The target is a DUF2141 domain-containing protein from Alphaproteobacteria.

Target sequence: MKFSRNAVFLLVLLNSTLAIAENLTVKVVGISKAVGNVHIALYNDSSHFPKREGMLEKAIVPVRNQTVTWVFRNLSEGHYAVATYHDANGDHEFNQGFLGLPLEDYGFSMDATGFLSAPDFSDAAFTISGLDRTIIIDLDP

Starting minibinder sequence: SEEEEIEEKVEEYFEKNPDNLRNILMVMGQFLPEPSILRFLKRLLARYPGNERVRAAYERLARRLQ

Predicted complex (target, then binder):
């Protein structure tokens, strides 16, 4: 029994779809000074969010103006959250003052905020499902 | 006391950085019991009666503690 070469090509085309690696574009806006870097941390799980130990991926993006953009590539479908801060002095640390008071601007996906605490993962979470996604985090809301 | 020292430093910081109430409250939540934070917010609201963020935070915490 012979398959037509055209029929084989057609079957290959029909079966070669939808293994799409999804991309997340993160736009950080409201950056107070065009200096230093923006740190962007990606999370896919509530454990240790938003601490360093919980990071799935991270990016450090030089600031040239009041906006930075970063793309996380090849993400599986799932629930994600992003935490970000502006490292204005370039020391690669989230600088804090007395009692741990944040000295640098920071923000979370979905405009998540806490009350007397950092926000929970569920407050910052969004879904990646079948399509590329863009989120915006404003450091000066 | 240690609580009074924290409250004094936080109030001084708020005076210089009034838009940063969220961070102030996050820090206070780590070190102070909520009734103490409520008293602080009440004092802050008396000093800054037109500050809607202070008022909202005070009312939110007051409801939580009822």
């Amino acid at each position: 029994m012979k398959f037509s070469r055209n029929a084989v090509f057609l079957l290959v085309l029909l079966n070669s779809t939808l293994a799409i690696a999804e991309n997340l574009t993160v736009k950080v806006v409201g950056i107070s000074k065009a200096v230093g870097n923006v740190h962007i941390a990606l999370y896919n799980d509530s454990s240790h969010f938003p601490k360093r130990e919980g990071m799935l991926e991270k990016a450090i993006v030089p600031v040239r103006n009041q906006t930075v953009t970063w793309v996380f590539r090849n993400l599986s479908e799932g629930h994600y959250a992003v935490a970000t801060y502006h490292d204005a002095n370039g020391d690669h640390e989230f600088n804090q003052g007395f009692l741990g008071l944040p000295l640098e601007d920071y923000g979370f996906s979905m405009d998540a905020t806490g009350f007397l605490s950092a926000p929970d993962f569920s407050d910052a979470a969004f879904t990646i499902s079948g399509l590329d996604r863009t989120i915006i985090i404003d450091l000066d809301p | 006391s240690e609580e009074e020292e924290i409250e004094e430093k936080v109030e001084e910081y708020f005076e210089k950085n009034p838009d940063n109430l969220r961070n102030i409250l996050m820090v206070m939540g780590q070190f102070l019991p909520e009734p103490s934070i409520l008293r602080f917010l009440k004092r802050l609201l008396a000093r800054y009666p037109g500050n809607e963020r202070v008022r909202a935070a005070y009312e939110r915490l007051a409801r939580r503690l009822q």

Every structure here is a computed model, and every binding outcome is a prediction drawn from such models, not a measurement.

Consider changing the binder's leucine 61, which rests against the target's Phe115 from helix 4, to phenylalanine. Does that raise, lower or preserve binding? It lowers predicted binding sharply. The variant cannot be placed on the target with confidence, perhaps because a rigid ring is too bulky here. The starting design remains the template, the best design so far, on which each change is made.

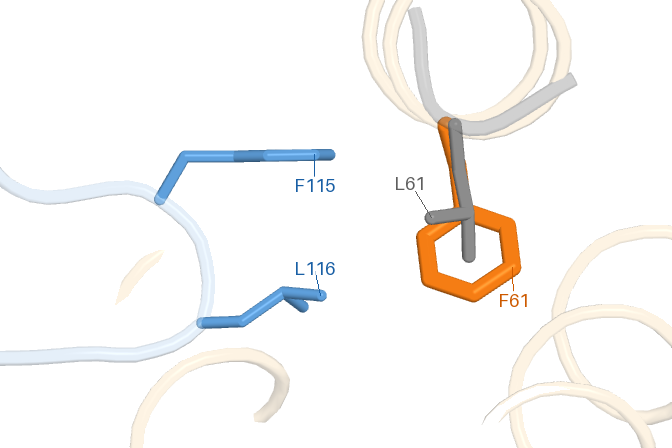
Leucine 61 to phenylalanine, overlaid on the earlier pose, with the old side chain gray, the new one orange and the target's Phe115 and Leu116 blue. The close-ups each come from a single predicted structure, whose polar contacts are dashed; a bond that most other predictions lack is treated as absent in the text.

Should you worry about changing glutamine 30, which only grazes the target's Leu99 from helix 2, to methionine? No, predicted binding is about the same. Met30 finds no lasting partner, and the binder shifts, trading some contacts for others. This position seems to contribute little, and the template keeps glutamine.

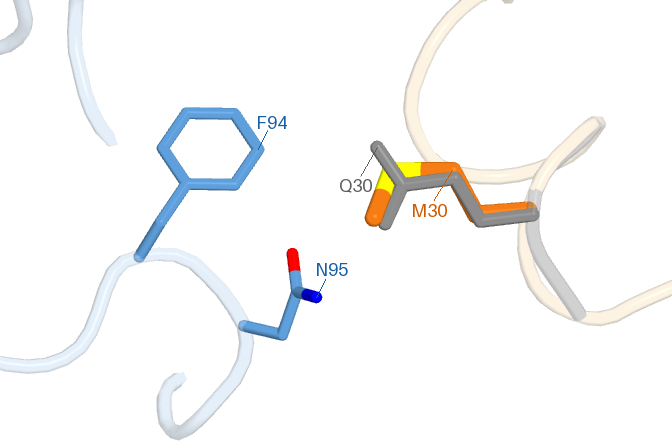
Glutamine 30 to methionine near the target's Phe94 and Asn95, with the old binder overlaid on the new pose.

What is the likely effect of changing leucine 61, the neighbor of the target's Phe115, to arginine? A large predicted loss in binding, so leucine stays. No reliable complex emerges, plausibly because a long, charged side chain is a poor substitute in a snug hydrophobic contact.

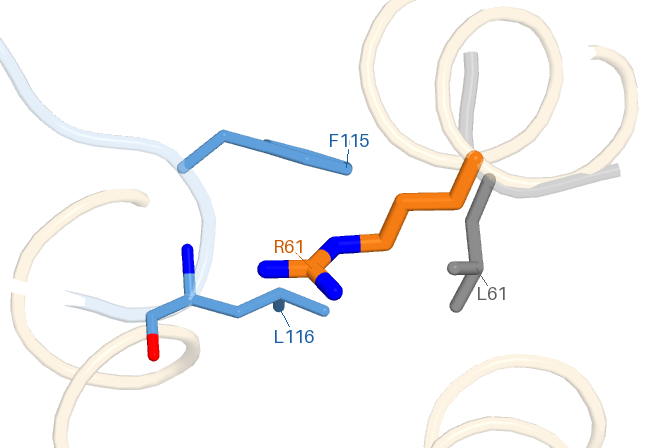
Leucine 61 to arginine, overlaid on the earlier pose beside the target's Phe115 and Leu116.

Methionine 26, in helix 2, lies against the target's Pro102, Ser117 and Ala118. Should you expect changing it to aspartate to boost binding? No, expect a steep decline. The model finds no convincing arrangement, and the change is dropped. Aspartate probably fills too little space while burying a charge that would rather be in water.

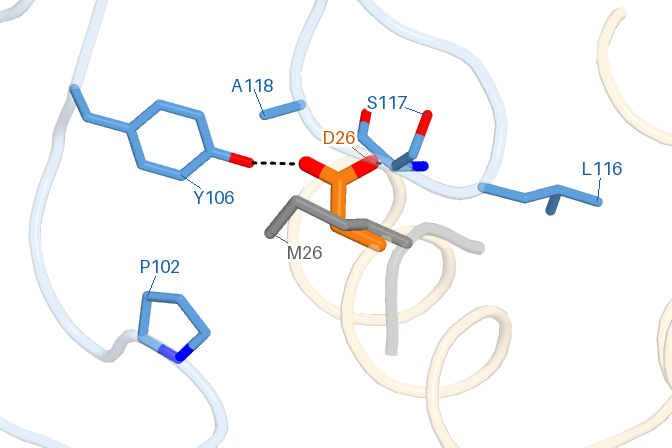
Methionine 26 to aspartate among the target's Pro102, Tyr106, Ser117 and Ala118.

After changing isoleucine 24, which brushes the target's Leu101 from helix 2, to arginine, does the binder hold more or less tightly? Apparently neither, as predicted binding hardly moves. Arg24 forms a salt bridge with the target's Asp105, but the binder shifts, and the contacts it loses may cancel those it gains. The template is unchanged.

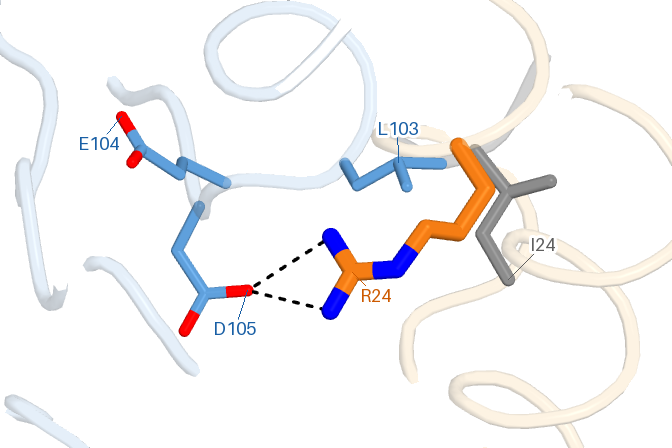
Isoleucine 24 to arginine near the target's Leu103, Glu104 and Asp105, with the old binder overlaid on the new pose.

Isoleucine 6, in helix 1, touches the target's Leu99. Does the binder attach better once it is changed to methionine? No, it is predicted to attach about as before. In a shifted pose, Met6 meets the target's Phe98 instead, which looks like an even trade of hydrophobic partners. Isoleucine stays.

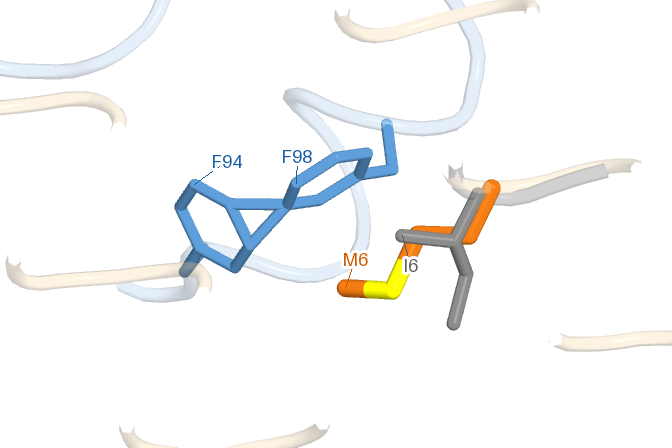
Isoleucine 6 to methionine near the target's Phe94 and Phe98, with the old binder overlaid on the new pose.

Consider changing asparagine 20, a loop residue in faint contact with the target's Pro102, to tyrosine. Does binding rise, fall or hold? It is predicted to rise, and this variant becomes the template. Tyr20 hydrogen bonds to the target's Asp105 and lies against both Asp105 and Pro141. The likely advantage is reach, with a ring for packing and a hydroxyl for the carboxylate.

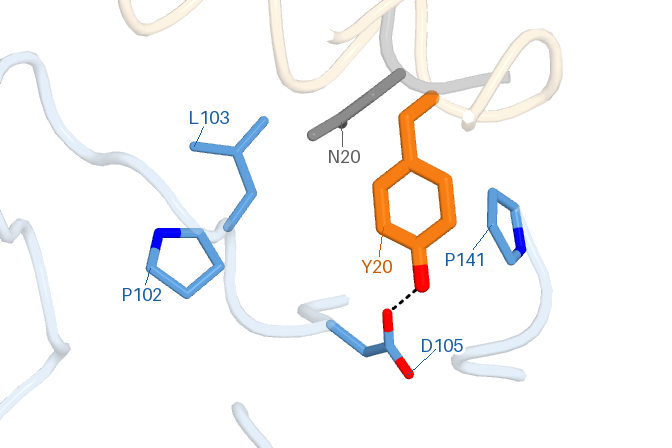
Asparagine 20 to tyrosine beside the target's Pro102, Asp105 and Pro141.

Asparagine 23, in helix 2, sits against the target's Tyr106. Is there cause to worry about changing it to tryptophan? Yes, binding is predicted to worsen, so the change is not kept. Trp23 touches the target's Pro102 as well as Tyr106, but its large ring may fit awkwardly where a small polar group sat.

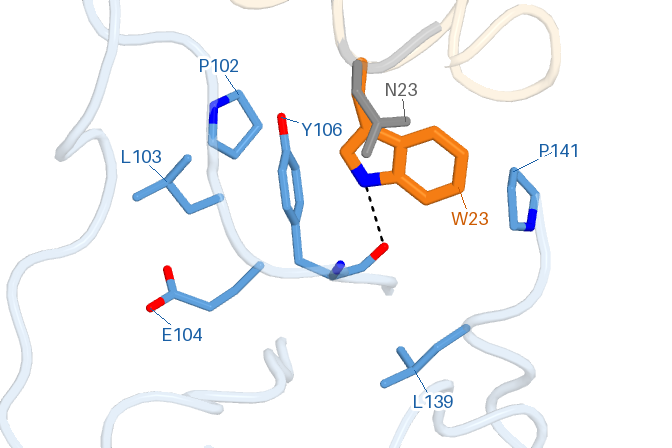
Asparagine 23 to tryptophan near the target's Pro102, Tyr106 and Pro141.

What is likely to follow from changing asparagine 23, still against the target's Tyr106, to valine? A predicted loss in binding, and the template stands. Val23 also touches the target's Pro102 and Tyr106, while the binder's Phe31 loses the target's Leu99. Since valine is small, bulk alone cannot explain both results, and the site may prefer a suitably placed polar group.

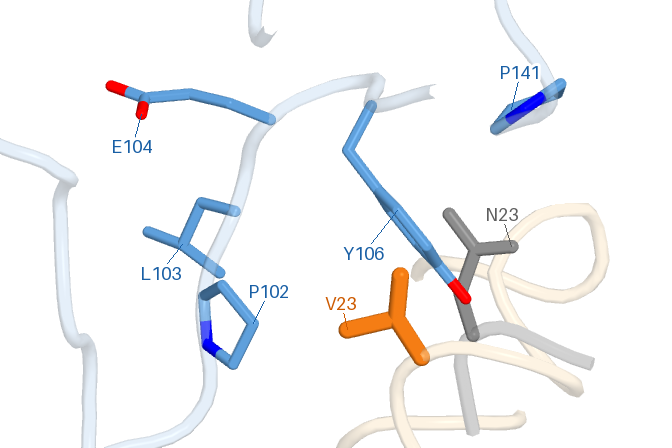
Asparagine 23 to valine near the target's Pro102, Glu104 and Tyr106.

Should you expect a boost from changing phenylalanine 31, which leans on the target's Leu99 from helix 2, to methionine? Yes, a boost is predicted, and the change joins Tyr20 in the template. Met31 settles against the target's Phe98, as do the binder's Val10 and Ile6, the latter leaving Leu99. A flexible side chain may let this hydrophobic target loop nestle better against helix 1.

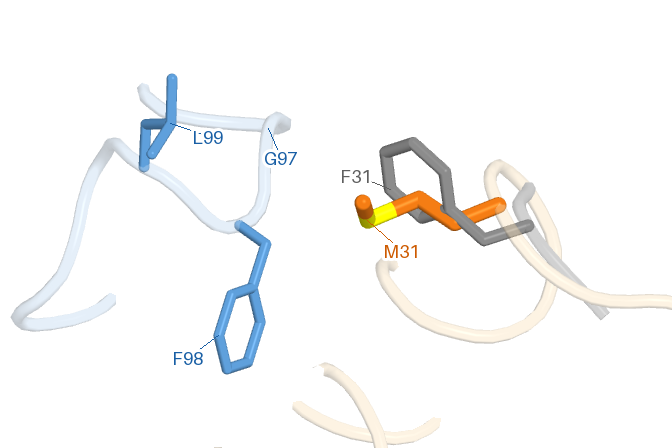
Phenylalanine 31 to methionine beside the target's Gly97, Phe98 and Leu99.

In this template, asparagine 23 touches the target's Tyr106 and hydrogen bonds to the backbone of its Glu104. After a change to histidine, is binding tighter or looser? Tighter, the model predicts, and His23 is carried forward. It contacts the target's Leu103, Tyr106 and Pro141, though the hydrogen bond is gone. A compact polar ring may offer a balance of packing and polarity that tryptophan and valine lack.

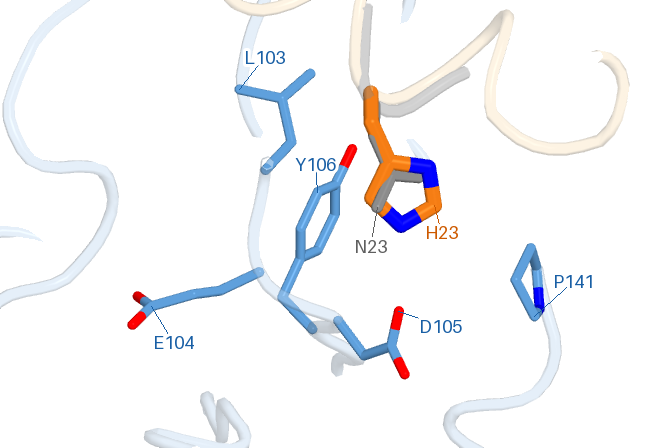
Asparagine 23 to histidine among the target's Leu103, Glu104, Tyr106 and Pro141.

Tyrosine 13, in helix 1, lies along the target's Leu101, Pro102 and Leu103 and hydrogen bonds to the Leu103 backbone. Does changing it to leucine raise, lower or preserve binding? It lowers predicted binding greatly. Leu13 scarcely reaches Leu103, and new contacts elsewhere do not compensate. Leucine has no hydroxyl and is probably too short, so tyrosine stays.

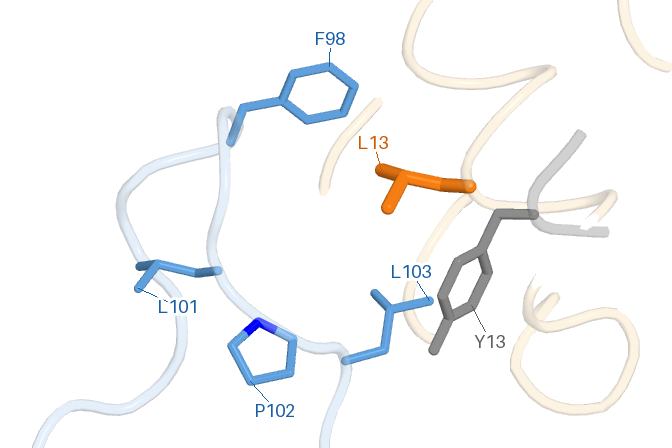
Tyrosine 13 to leucine beside the target's Leu101, Pro102 and Leu103.

Should you be concerned about changing arginine 53, which just skims the target's Pro141 from helix 4, to tyrosine? Yes, binding is predicted to weaken, and arginine is retained. Tyr53 makes no stable contact with the target, and the small rearrangements elsewhere do not clearly explain the loss.

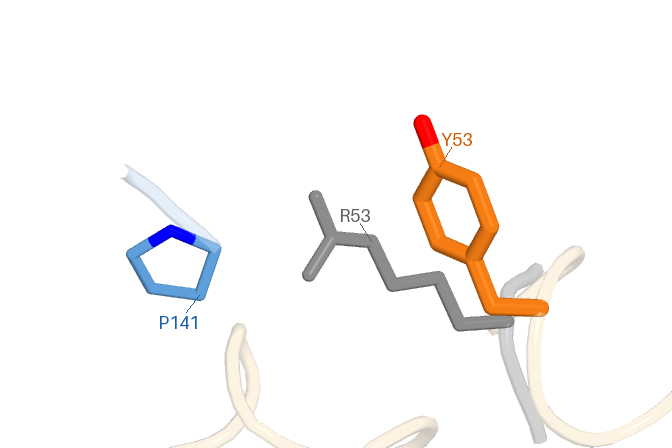
Arginine 53 to tyrosine near the target's Pro141.

What is the likely effect of changing tyrosine 13, with its hydrogen bond and packing along the target's Leu101 to Leu103, to tryptophan? A large predicted loss, leaving the template as it is. Trp13 still touches Leu101 and Leu103 but loses Pro102 and the hydrogen bond, and the binder's His23 parts from the target's Leu103 and Pro141. Taken with leucine, this suggests that tyrosine's shape and hydroxyl matter more than hydrophobic bulk.

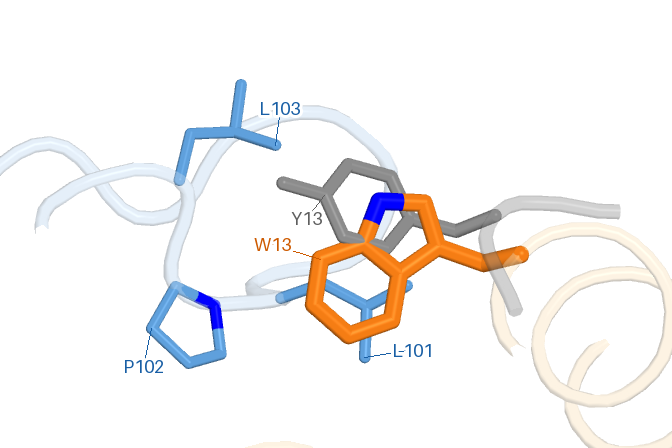
Tyrosine 13 to tryptophan beside the target's Leu101, Pro102 and Leu103.

Leucine 25, in helix 2, presses on the target's Leu116. Would you expect changing it to glutamate to boost binding? No, expect a severe decline. The variant has no dependable placement on the target and is set aside. A carboxylate presumably pays heavily for shedding water beside a leucine that offers no polar partner.

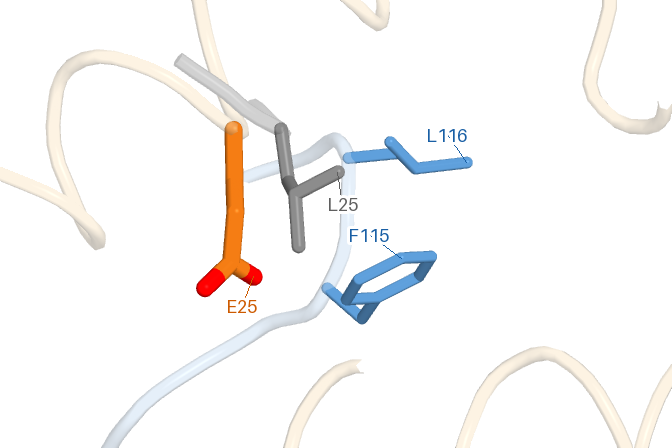
Leucine 25 to glutamate beside the target's Phe115 and Leu116.

After changing aspartate 19, a loop residue that lightly touches the target's Pro141, to tyrosine, does the binder hold more or less firmly? Much less firmly, by prediction, so aspartate stays. Tyr19 does lie against Pro141, but the binder's Tyr20 loses that contact, and its Tyr13 loses both the target's Pro102 and the backbone hydrogen bond. The new ring seems to displace more useful interactions.

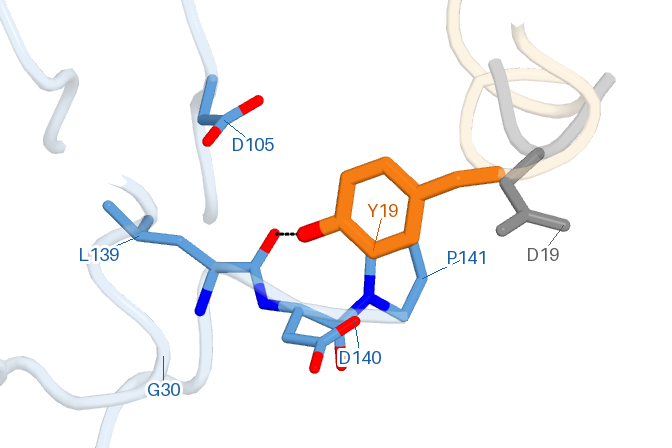
Aspartate 19 to tyrosine near the target's Asp105, Asp140 and Pro141.

Tyrosine 20 hydrogen bonds to the target's Asp105 and rests against it and Pro141. Does the binder attach better after a change to lysine? No, it is predicted to attach far less well, and tyrosine is kept. Lys20 forms a salt bridge with Asp105, but the ring's packing disappears, along with much of the binder's contact through Tyr13. Pairing charges apparently cannot replace that fit.

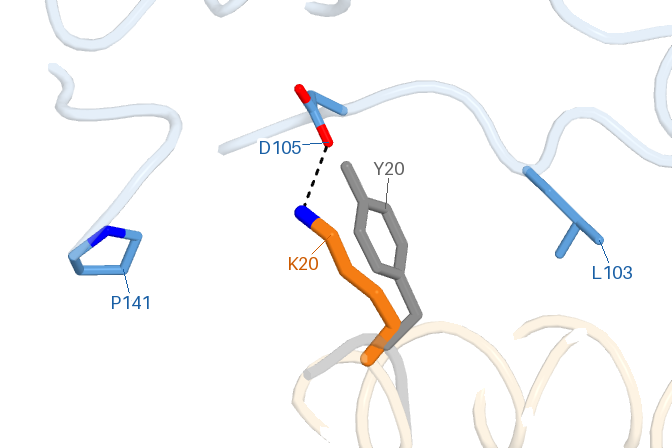
Tyrosine 20 to lysine beside the target's Leu103, Asp105 and Pro141.

Consider changing leucine 61, now touching the target's Phe115 and Leu116, to methionine. Does that raise, lower or preserve binding? It roughly preserves predicted binding, and the template keeps leucine. Met61 holds both contacts, suggesting that this site accepts a pliable hydrophobic chain near leucine's size more readily than a ring or a charge.

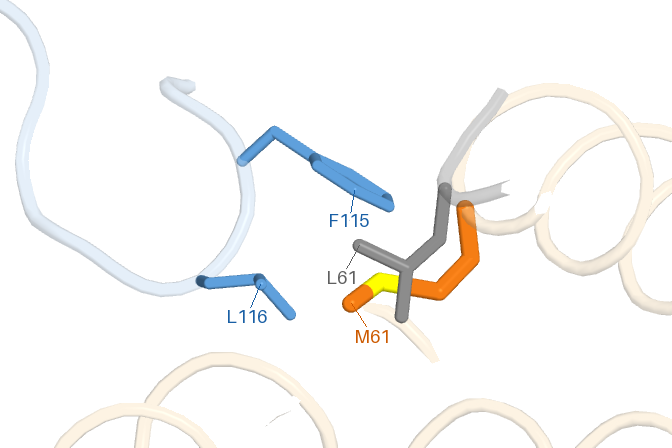
Leucine 61 to methionine beside the target's Phe115 and Leu116.

The best design overall combines asparagine 20 to tyrosine, asparagine 23 to histidine and phenylalanine 31 to methionine. It is predicted to bind far better than the starting design, with a confidently modeled interface.

Final sequence: SEEEEIEEKVEEYFEKNPDYLRHILMVMGQMLPEPSILRFLKRLLARYPGNERVRAAYERLARRLQ

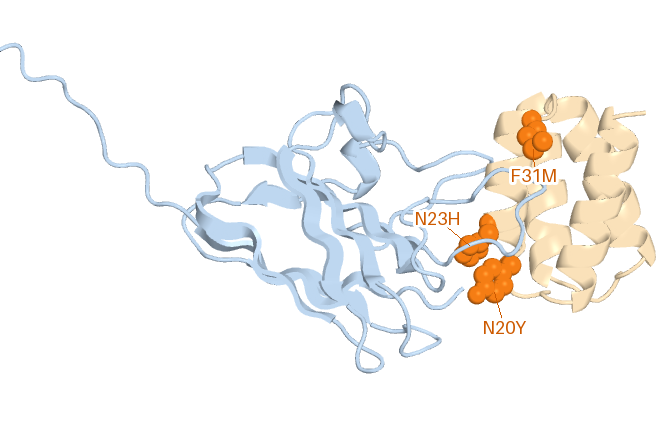
The whole final complex, with the target pale blue, the binder pale orange and the side chains that differ from the start as orange spheres.

The predictions favor a binder that covers this target's hydrophobic loops and adds well-placed polar rings. Tyrosine suits binder position 13, along the target's Leu101 to Leu103, and position 20, against its Asp105 and Pro141, supplying both packing and a hydrogen bond. Histidine suits position 23, beside the target's Tyr106. Methionine is preferred to phenylalanine at 31, perhaps indirectly, since in the final model it is the binder's Ile6 and Lys9 that cover the target's Phe98.

Around the target's Phe115 to Ser117, the predictions favor nonaromatic hydrophobic side chains: leucine at binder position 25, methionine at 26, and leucine or methionine at 61. They argue against charges at those positions or lysine at 20, against phenylalanine at 61, tryptophan or valine at 23, leucine or tryptophan at 13, and tyrosine at 19 or 53. A new contact, even a salt bridge, brings no predicted gain when it comes at the cost of a better fit nearby.